# Antibody variants against a DUF1064 domain-containing protein

The target is a bacterial DUF1064 domain-containing protein: MQIPKGWQTQSKPVARSRQSKYKNKTIECDGLKFDSVKEARRYRELKILERAGEIRELQTQYVFVLAESVRFSNEPRKKPALRYVADFVYIKNGCQVVEDVKSKISRSLAEYRIKKHLMMSVHGIEILEV

The starting antibody Fv has a heavy chain (HC) and a light chain (LC), each numbered sequentially: VH: QVQLQESGPGLVKPSETLSLTCTVSGFSVSSFSSHWVRQAPGKGLEWLGVILPVGKTLYNTPFTSRLTISVDTSKNQFSLKLSSVTAADTAVYYCARSIFQYLDHWGQGTLVTVSS VL: EIVLTQSPDFQSVTPKEKVTITCRASQSVYFGLHWYQQKPDQSPKLLIKHISQLASGIPSRFSGSGSGTDFTLTINSLEAEDAATYYCQQGLSFLSTFGQGTKLEIK

This is the structural model for those sequences.
């Protein structure tokens, strides 16, 4: 039995992640801009859950500071604060949830892995990866 | 109903340790961040610090050497200890919880006077 | 450290007037700017979260606006019960901070 052709899934997660990283186009929903179809789809799903009362206080592009700005003695300018920008945050069952819509490849990138680590060590928050 | 209530001695002698407890109900201290904020008489709000659900603490810079915040999950309480107090530490002390990064529920506050 | 500077420190106001209070941050706080109301002899109460979102049970005469470093709390038609001290707060950085407060009194 061959894998169903109806979903070209073997190219979708990897190719869309890499292509959307380099694309200039954005997807709009409710006046918000999203970097991928997957992210926009997740937003619509979360909005449905919010309207149904399953989650509350949904926010997009929520900023966490991971480290304050620093100045290295051998550099002329301060380095800006390190930040993690969560795709979504909300409250479910009385608990804070932080979501990131990531491809398998994006999850393996060193920058993301460092930020994921710092989210736990600094804020005590485990990112829900969807 | 979410509630927070401060308790502890209202009078502390200089150089001793100020110790307060916040008893919470309607939520678990292990699920939310727990904060201490104080207000000197006639002055504004001063954030002291927070303990996160995972037990990590973050303290306002002037207090890093004197302040300890801890949690007792079995009693659903969190606590403040401020060592080496002076008259400048006289204030109303509030406990509060945060959702995300704003303080959505506060205790009623307790006045602590530092005096000989 | 992110410093929040409110203006004015004090304002004597007449009922039904529109009142505006400002908060300036020493660096961008993105959406992490919140407002609290403290009536005399009471604990602070969350008024507005994330710049412009009213907290539960807060009357619609209150509103918030701004972005980046400049934020405004507005009371469109002041009522006598609004006599209080108002604080802005940022919780974005490691070290949460409050503005110095703005006291509103009724003339």
């Amino acid at each position: 039995m061959q894998i169903p052709k109806g979903w070209q899934t073997q190219s979708k997660p990897v190719a869309r992640s890499r292509q959307s990283k380099y694309k200039n186009k954005t997807i709009e929903c409710d006046g918000l801009k999203f970097d991928s179809v997957k992210e926009a789809r997740r937003y619509r799903e979360l909005k449905i859950l919010e309207r149904a009362g399953e989650i509350r206080e949904l926010q997009t592009q929520y900023v966490f500071v991971l480290a304050e700005s620093v100045r290295f003695s051998n550099e002329p300018r301060k380095k800006p604060a390190l930040r993690y920008v969560a795709d979504f945050v909300y409250i479910k069952n009385g608990c804070q949830v932080v979501e990131d819509v990531k491809s398998k490849i994006s999850r393996s990138l060193a920058e993301y892995r460092i930020k994921k680590h710092l989210m736990m060590s600094v804020h005590g928050i485990e990112i829900l990866e969807v | 109903q979410v509630q927070l209530q401060e308790s502890g001695p209202g009078l502390v002698k200089p150089s001793e340790t100020l110790s307060l407890t916040c008893t919470v109900s309607g939520f678990s201290v292990s699920s939310f961040s727990s904060h201490w904020v104080r207000q000197a008489p006639g002055k504004g709000l001063e954030w002291l610090g927070v303990i996160l659900p995972v037990g990590k603490t973050l303290y306002n810079t002037p207090f890093t050497s004197r302040l300890t915040i801890s949690v007792d999950t079995s009693k659903n309480q969190f606590s403040l200890k401020l060592s080496s107090v002076t008259a400048a530490d006289t204030a109303v002390y509030y406990c509060a919880r945060s959702i995300f990064q704003y303080l959505d529920h506060w205790g009623q506050g307790t006045l602590v006077t530092v005096s000989s | 450290e992110i410093v929040l500077t409110q203006s004015p420190d004090f304002q004597s106001v007449t009922p039904k007037e529109k009142v505006t209070i400002t908060c300036r941050a020493s660096q961008s706080v993105y959406f992490g700017l919140h407002w609290y109301q403290q009536k005399p002899d009471q604990s602070p109460k969350l008024l507005i979260k994330h710049i412009s979102q009213l907290a539960s049970g807060i009357p619609s005469r209150f509103s918030g606006s701004g972005s980046g470093t400049d934020f405004t709390l507005t009371i469109n038609s002041l009522e006598a019960e609004d006599a209080a001290t108002y604080y802005c707060q940022q919780g974005l950085s490691f070290l949460s901070t409050f503005g110095q407060g703005t006291k509103l009194e009724i003339k």

All structures and effects on binding described here are predicted, not measured.

## Leucine in place of HC Ile99

What happens when this HC isoleucine becomes its isomer, leucine? The design is a poorer predicted binder than the start, which remains the baseline. Ile99 rests against target Ile91, while leucine touches both Ile91 and Gln96 in a shifted pose. The two side chains are similarly hydrophobic, so shape probably matters.

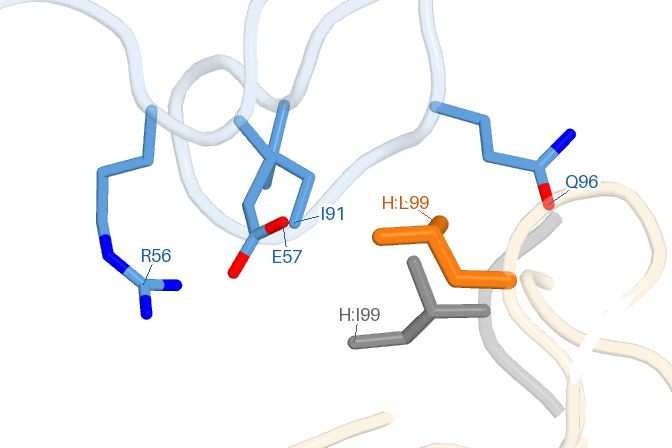
Leucine (orange) in place of HC Ile99 (gray), with target Ile91 and Gln96 (blue). Throughout, dashed lines are the polar contacts of just the one model drawn; the text follows the consensus of the predictions, so the two can differ.

## Lysine in place of LC Phe31

How does a charged lysine compare with this aromatic ring? It is predicted to be beneficial and enters the baseline. Phe31 only grazes target Gln61, and lysine finds no lasting partner here. The contacts do not explain the gain, though lysine may better suit a position open to water.

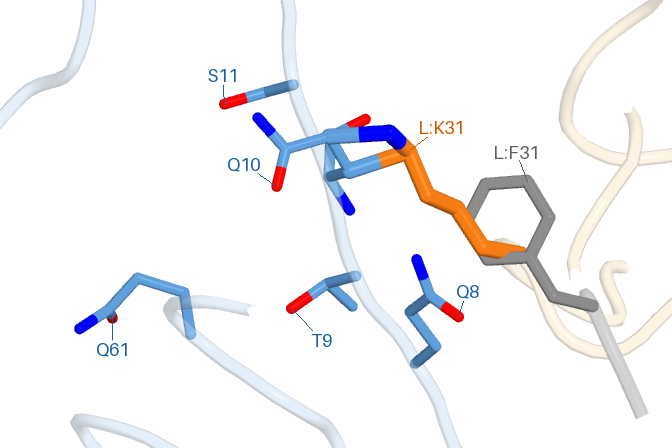
Lysine in place of LC Phe31, with target Gln61.

## Valine in place of HC Phe100

What follows from shrinking HC Phe100 to valine? The design underperforms the baseline in silico. Phenylalanine lies against target Val89, Tyr90, Ile91 and Gln96. Valine keeps the backbone hydrogen bond to Gln96, but the pose moves and it leans on target Tyr62 instead. It may be too short to reach across the original patch.

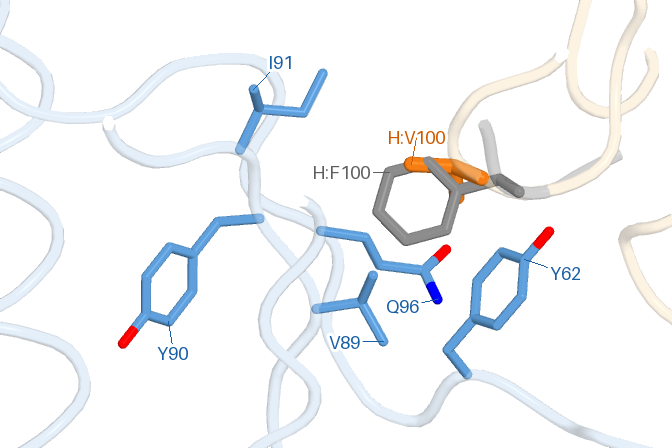
Valine in place of HC Phe100, with target Tyr62, Val89, Ile91 and Gln96.

## Tyrosine in place of LC His50

Can tyrosine stand in for this histidine? The replacement is predicted to be severely damaging and is dropped. His50 hydrogen-bonds to target Tyr62, whereas the tyrosine design cannot be placed reliably on the target. The larger ring may not fit, but there are no trustworthy new contacts to confirm that.

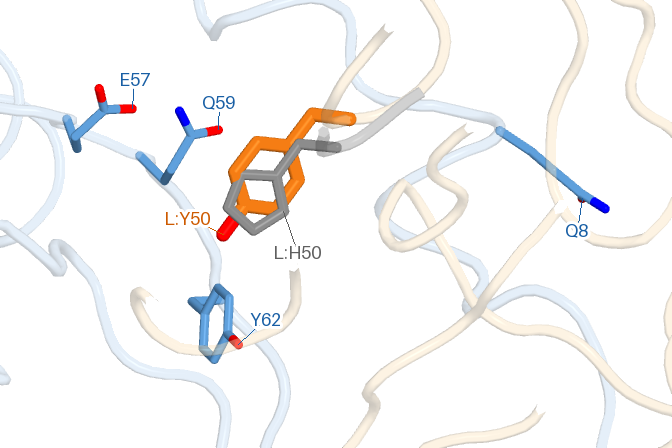
Tyrosine in place of LC His50, with target Gln59 and Tyr62.

## Threonine in place of LC His50

What about a small, polar threonine at the same position? It is predicted to be deleterious, so histidine stays. The side chain's hydrogen bond moves from target Tyr62 to Gln59 as the antibody resettles. New HC contacts with target Gln96 and Tyr62 apparently fail to compensate.

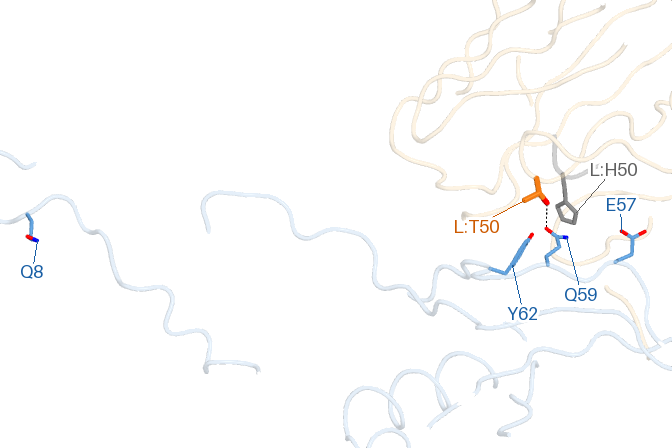
Threonine in place of LC His50, with target Gln59 and Tyr62.

## Tyrosine in place of HC Ile99

Does HC position 99 suit a bulky tyrosine? This design is a poorer predicted binder and is set aside. In the baseline, isoleucine meets target Ile91, Cys95 and Gln96. Tyrosine alters the pose and loses Cys95, suggesting that a flat ring matches this surface less well.

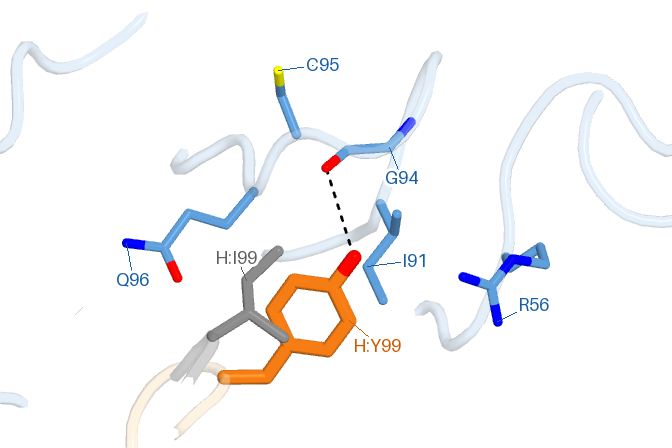
Tyrosine in place of HC Ile99, with target Ile91, Cys95 and Gln96.

## Glycine in place of HC Phe32

What if glycine removes this side chain altogether? The change is predicted to be neutral, and the baseline stands. Phe32 merely brushes target Gly94, and glycine makes no persistent contact. Although the pose moves, the ring seems to contribute little.

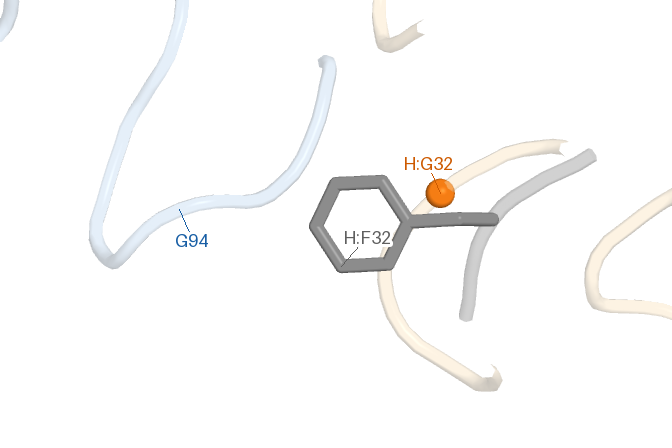
Glycine in place of HC Phe32, with target Gly94.

## Tyrosine in place of HC Val54

How does enlarging HC Val54 to tyrosine play out? It is predicted to be tolerated, without a gain, so valine stays. Both touch target Gly124. Tyrosine also reaches target Met120, and the shifted pose lets LC Lys31 hydrogen-bond to target Gln59. Extra contacts need not improve a design.

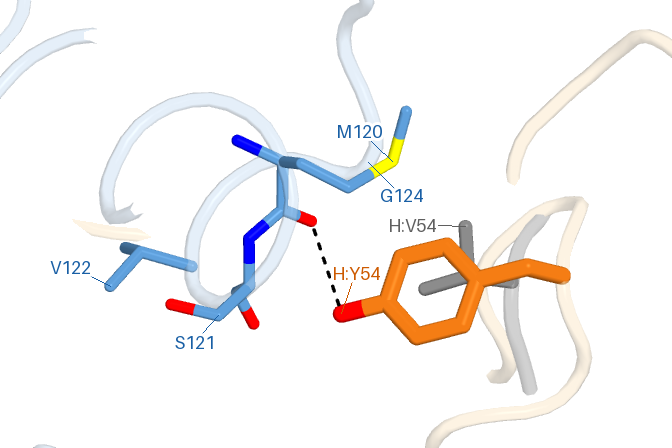
Tyrosine in place of HC Val54, with target Met120 and Gly124.

## Leucine in place of LC Phe94

What comes of trading this ring for leucine? The design outperforms the baseline in silico and succeeds it. Phe94 lies along target Val65 through Glu68. Leucine instead touches target Val122 and makes a backbone hydrogen bond to Glu68, which also bonds to LC Ser93 in the new pose. These bonds may outweigh the HC contacts lost at target His123 and Gly124.

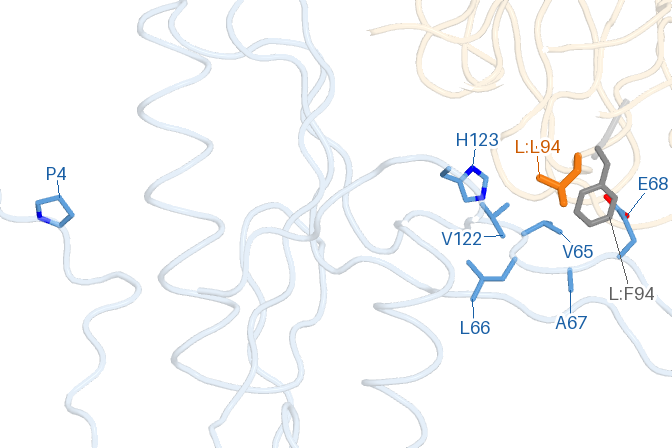
Leucine in place of LC Phe94, with target Val65, Glu68 and Val122.

## Serine in place of HC Ile99

Would a small, polar serine serve at HC position 99? It is predicted to be deleterious and is not kept. Isoleucine sits against target Ile91 and Gln96. Serine, in an altered pose, still touches Ile91 and forms a backbone hydrogen bond to Gln96, which probably cannot repay the lost hydrophobic bulk.

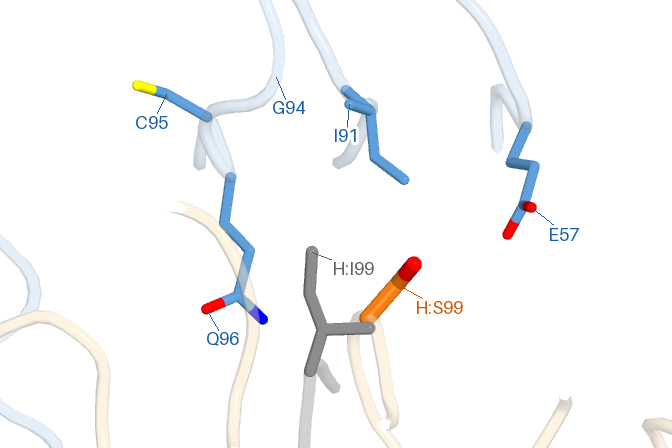
Serine in place of HC Ile99, with target Ile91 and Gln96.

## Tyrosine in place of LC Ser93

How does tyrosine fare at LC position 93? The two designs perform about equally in silico, so serine remains. Its hydrogen bond to target Glu68 gives way to ring packing against Val65 and Glu68, while the repositioned HC gains contacts with target Tyr62, His123 and Gly124. The gains and the loss may cancel.

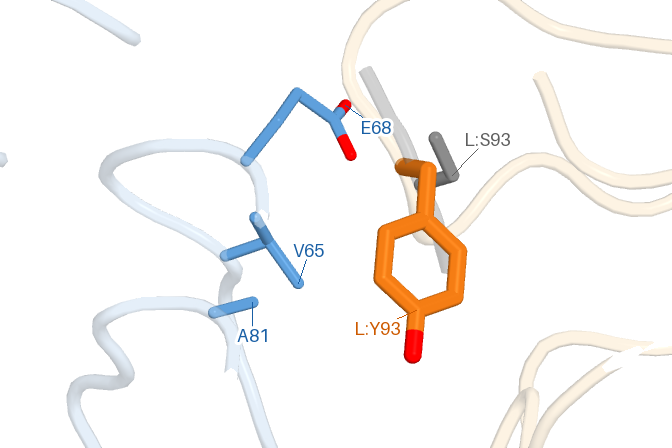
Tyrosine in place of LC Ser93, with target Val65 and Glu68.

## Leucine in place of HC Phe100

What does leucine do at HC position 100? It yields a better predicted binder, the new baseline. Leucine gives up the ring's contact with target Tyr90, keeps Val89, Ile91 and Gln96, and adds a backbone hydrogen bond to target Tyr62. As the pose adjusts, HC Gln101 also bonds to Tyr62, and HC contacts with target His123 and Gly124 return. Leucine seems to offer the reach that valine lacks, with less bulk than phenylalanine.

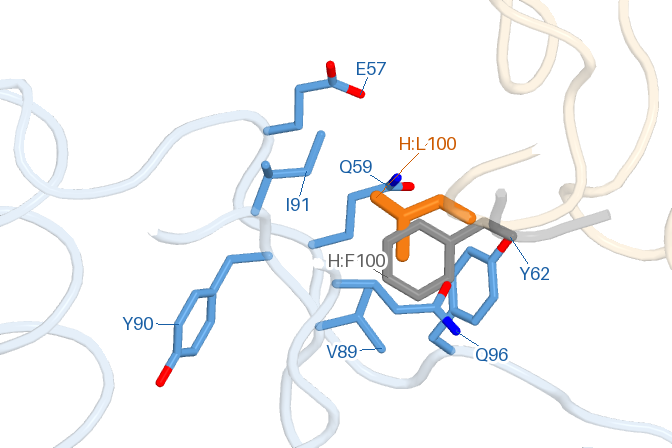
Leucine in place of HC Phe100, with target Tyr62, Val89, Ile91 and Gln96.

## Phenylalanine in place of LC His50

Is phenylalanine's ring interchangeable with histidine's here? The replacement is predicted to be strongly deleterious and is discarded. His50 now hydrogen-bonds to target Gln59 and Tyr62. Phenylalanine touches both but has no ring nitrogens to bond with, a likely cause of the drop. The displaced pose also breaks the bond from HC Gln101 to Tyr62 and brings HC Arg97 near the like-charged target Arg56.

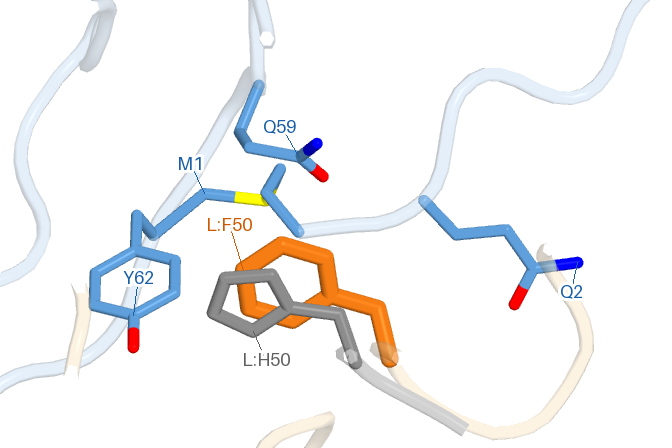
Phenylalanine in place of LC His50, with target Gln59 and Tyr62.

## Serine in place of HC Ile99, beside HC Leu100

How does serine behave now that its neighbor is leucine? The design underperforms by a wide margin in silico, and isoleucine stays. Packing against target Ile91 and Cys95 dwindles to glancing contact with Ile91 and Gln96. The pose changes, HC Leu100 loses its backbone bond to target Gln96, and HC Leu52 leaves target His123. A replacement's cost appears to depend on its surroundings.

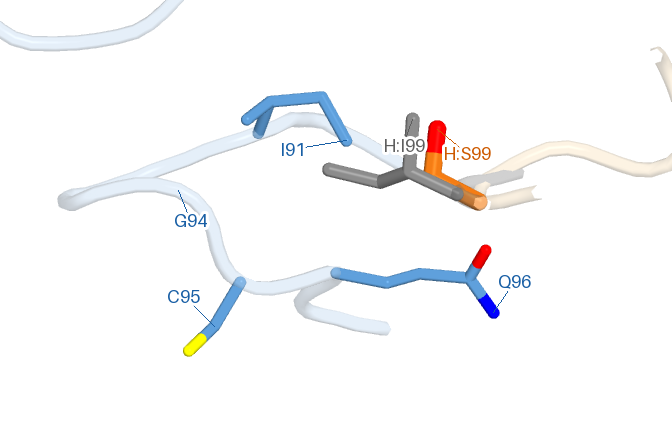
Serine in place of HC Ile99, with target Ile91, Cys95 and Gln96.

## Asparagine in place of HC Ile99

What of asparagine, polar but closer to isoleucine in size? It is predicted to be damaging, leaving the baseline unchanged. Where isoleucine presses against target Ile91 and Cys95, asparagine only skims Ile91, Gly94 and Gln96. Its amide is probably a poor match for this nonpolar spot.

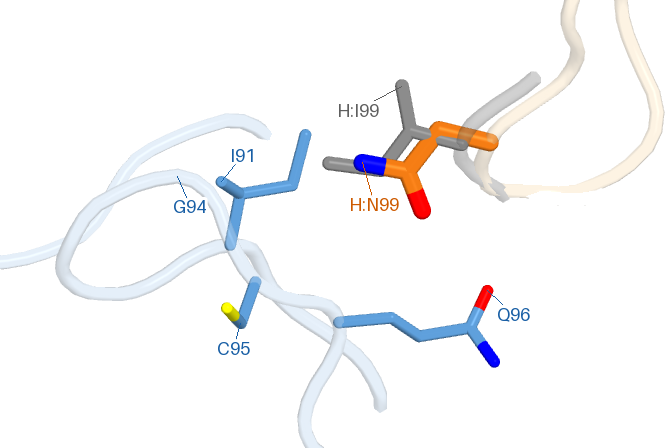
Asparagine in place of HC Ile99, with target Ile91, Gly94, Cys95 and Gln96.

## Serine in place of HC Leu52

What results from trimming HC Leu52 to serine? The replacement is predicted to be advantageous and joins the baseline. Both side chains touch target His123. Elsewhere, HC Phe32 gains target Cys95, and LC Leu94 exchanges target Val122 for Ala67 and Glu68. The smaller residue may let neighboring loops settle, though its own contact does not explain the gain.

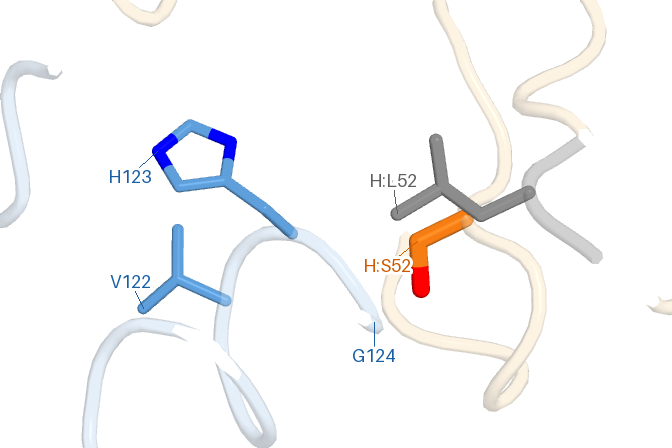
Serine in place of HC Leu52, with target Val122, His123 and Gly124.

## What this target wants from a binder

The best design combines LC Lys31, LC Leu94, HC Leu100 and HC Ser52, and is a far better predicted binder than the start: VH: QVQLQESGPGLVKPSETLSLTCTVSGFSVSSFSSHWVRQAPGKGLEWLGVISPVGKTLYNTPFTSRLTISVDTSKNQFSLKLSSVTAADTAVYYCARSILQYLDHWGQGTLVTVSS VL: EIVLTQSPDFQSVTPKEKVTITCRASQSVYKGLHWYQQKPDQSPKLLIKHISQLASGIPSRFSGSGSGTDFTLTINSLEAEDAATYYCQQGLSLLSTFGQGTKLEIK

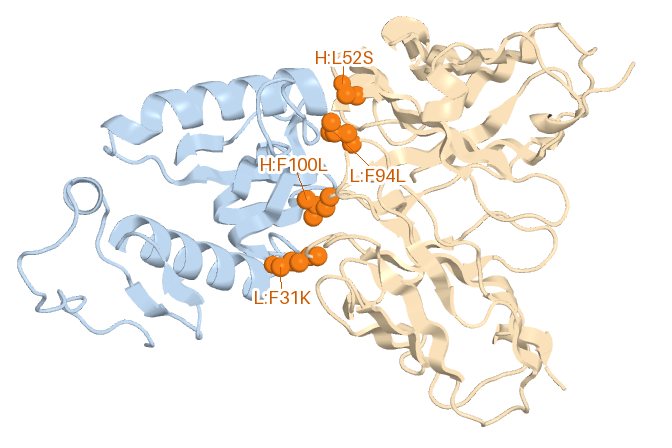
The final complex, with the target pale blue, the binder pale orange and the changed side chains as orange spheres.

The predictions favor medium-sized aliphatic side chains against the target strands bearing Val89, Ile91, Cys95 and Gln96. HC position 99 prefers isoleucine to leucine, tyrosine, serine or asparagine, while HC position 100 prefers leucine to phenylalanine or valine. At LC position 50, they favor histidine, a compact ring that hydrogen-bonds to target Gln59 and Tyr62.

Around these positions, the preferred residues are LC Leu94 beside target Glu68, a small HC Ser52 against target His123, and LC Lys31, which bonds to the backbone of target Thr60 in the final model. Other contacts are present but untested: LC Lys49 and HC Tyr102 with target Glu57, HC Gln101 with target Tyr62, and LC Tyr30 and Leu92 with target Val63.

The predictions argue most strongly against larger rings at LC position 50 and serine at HC position 99. Added aromatic bulk at HC position 54 or LC position 93 brings no expected benefit.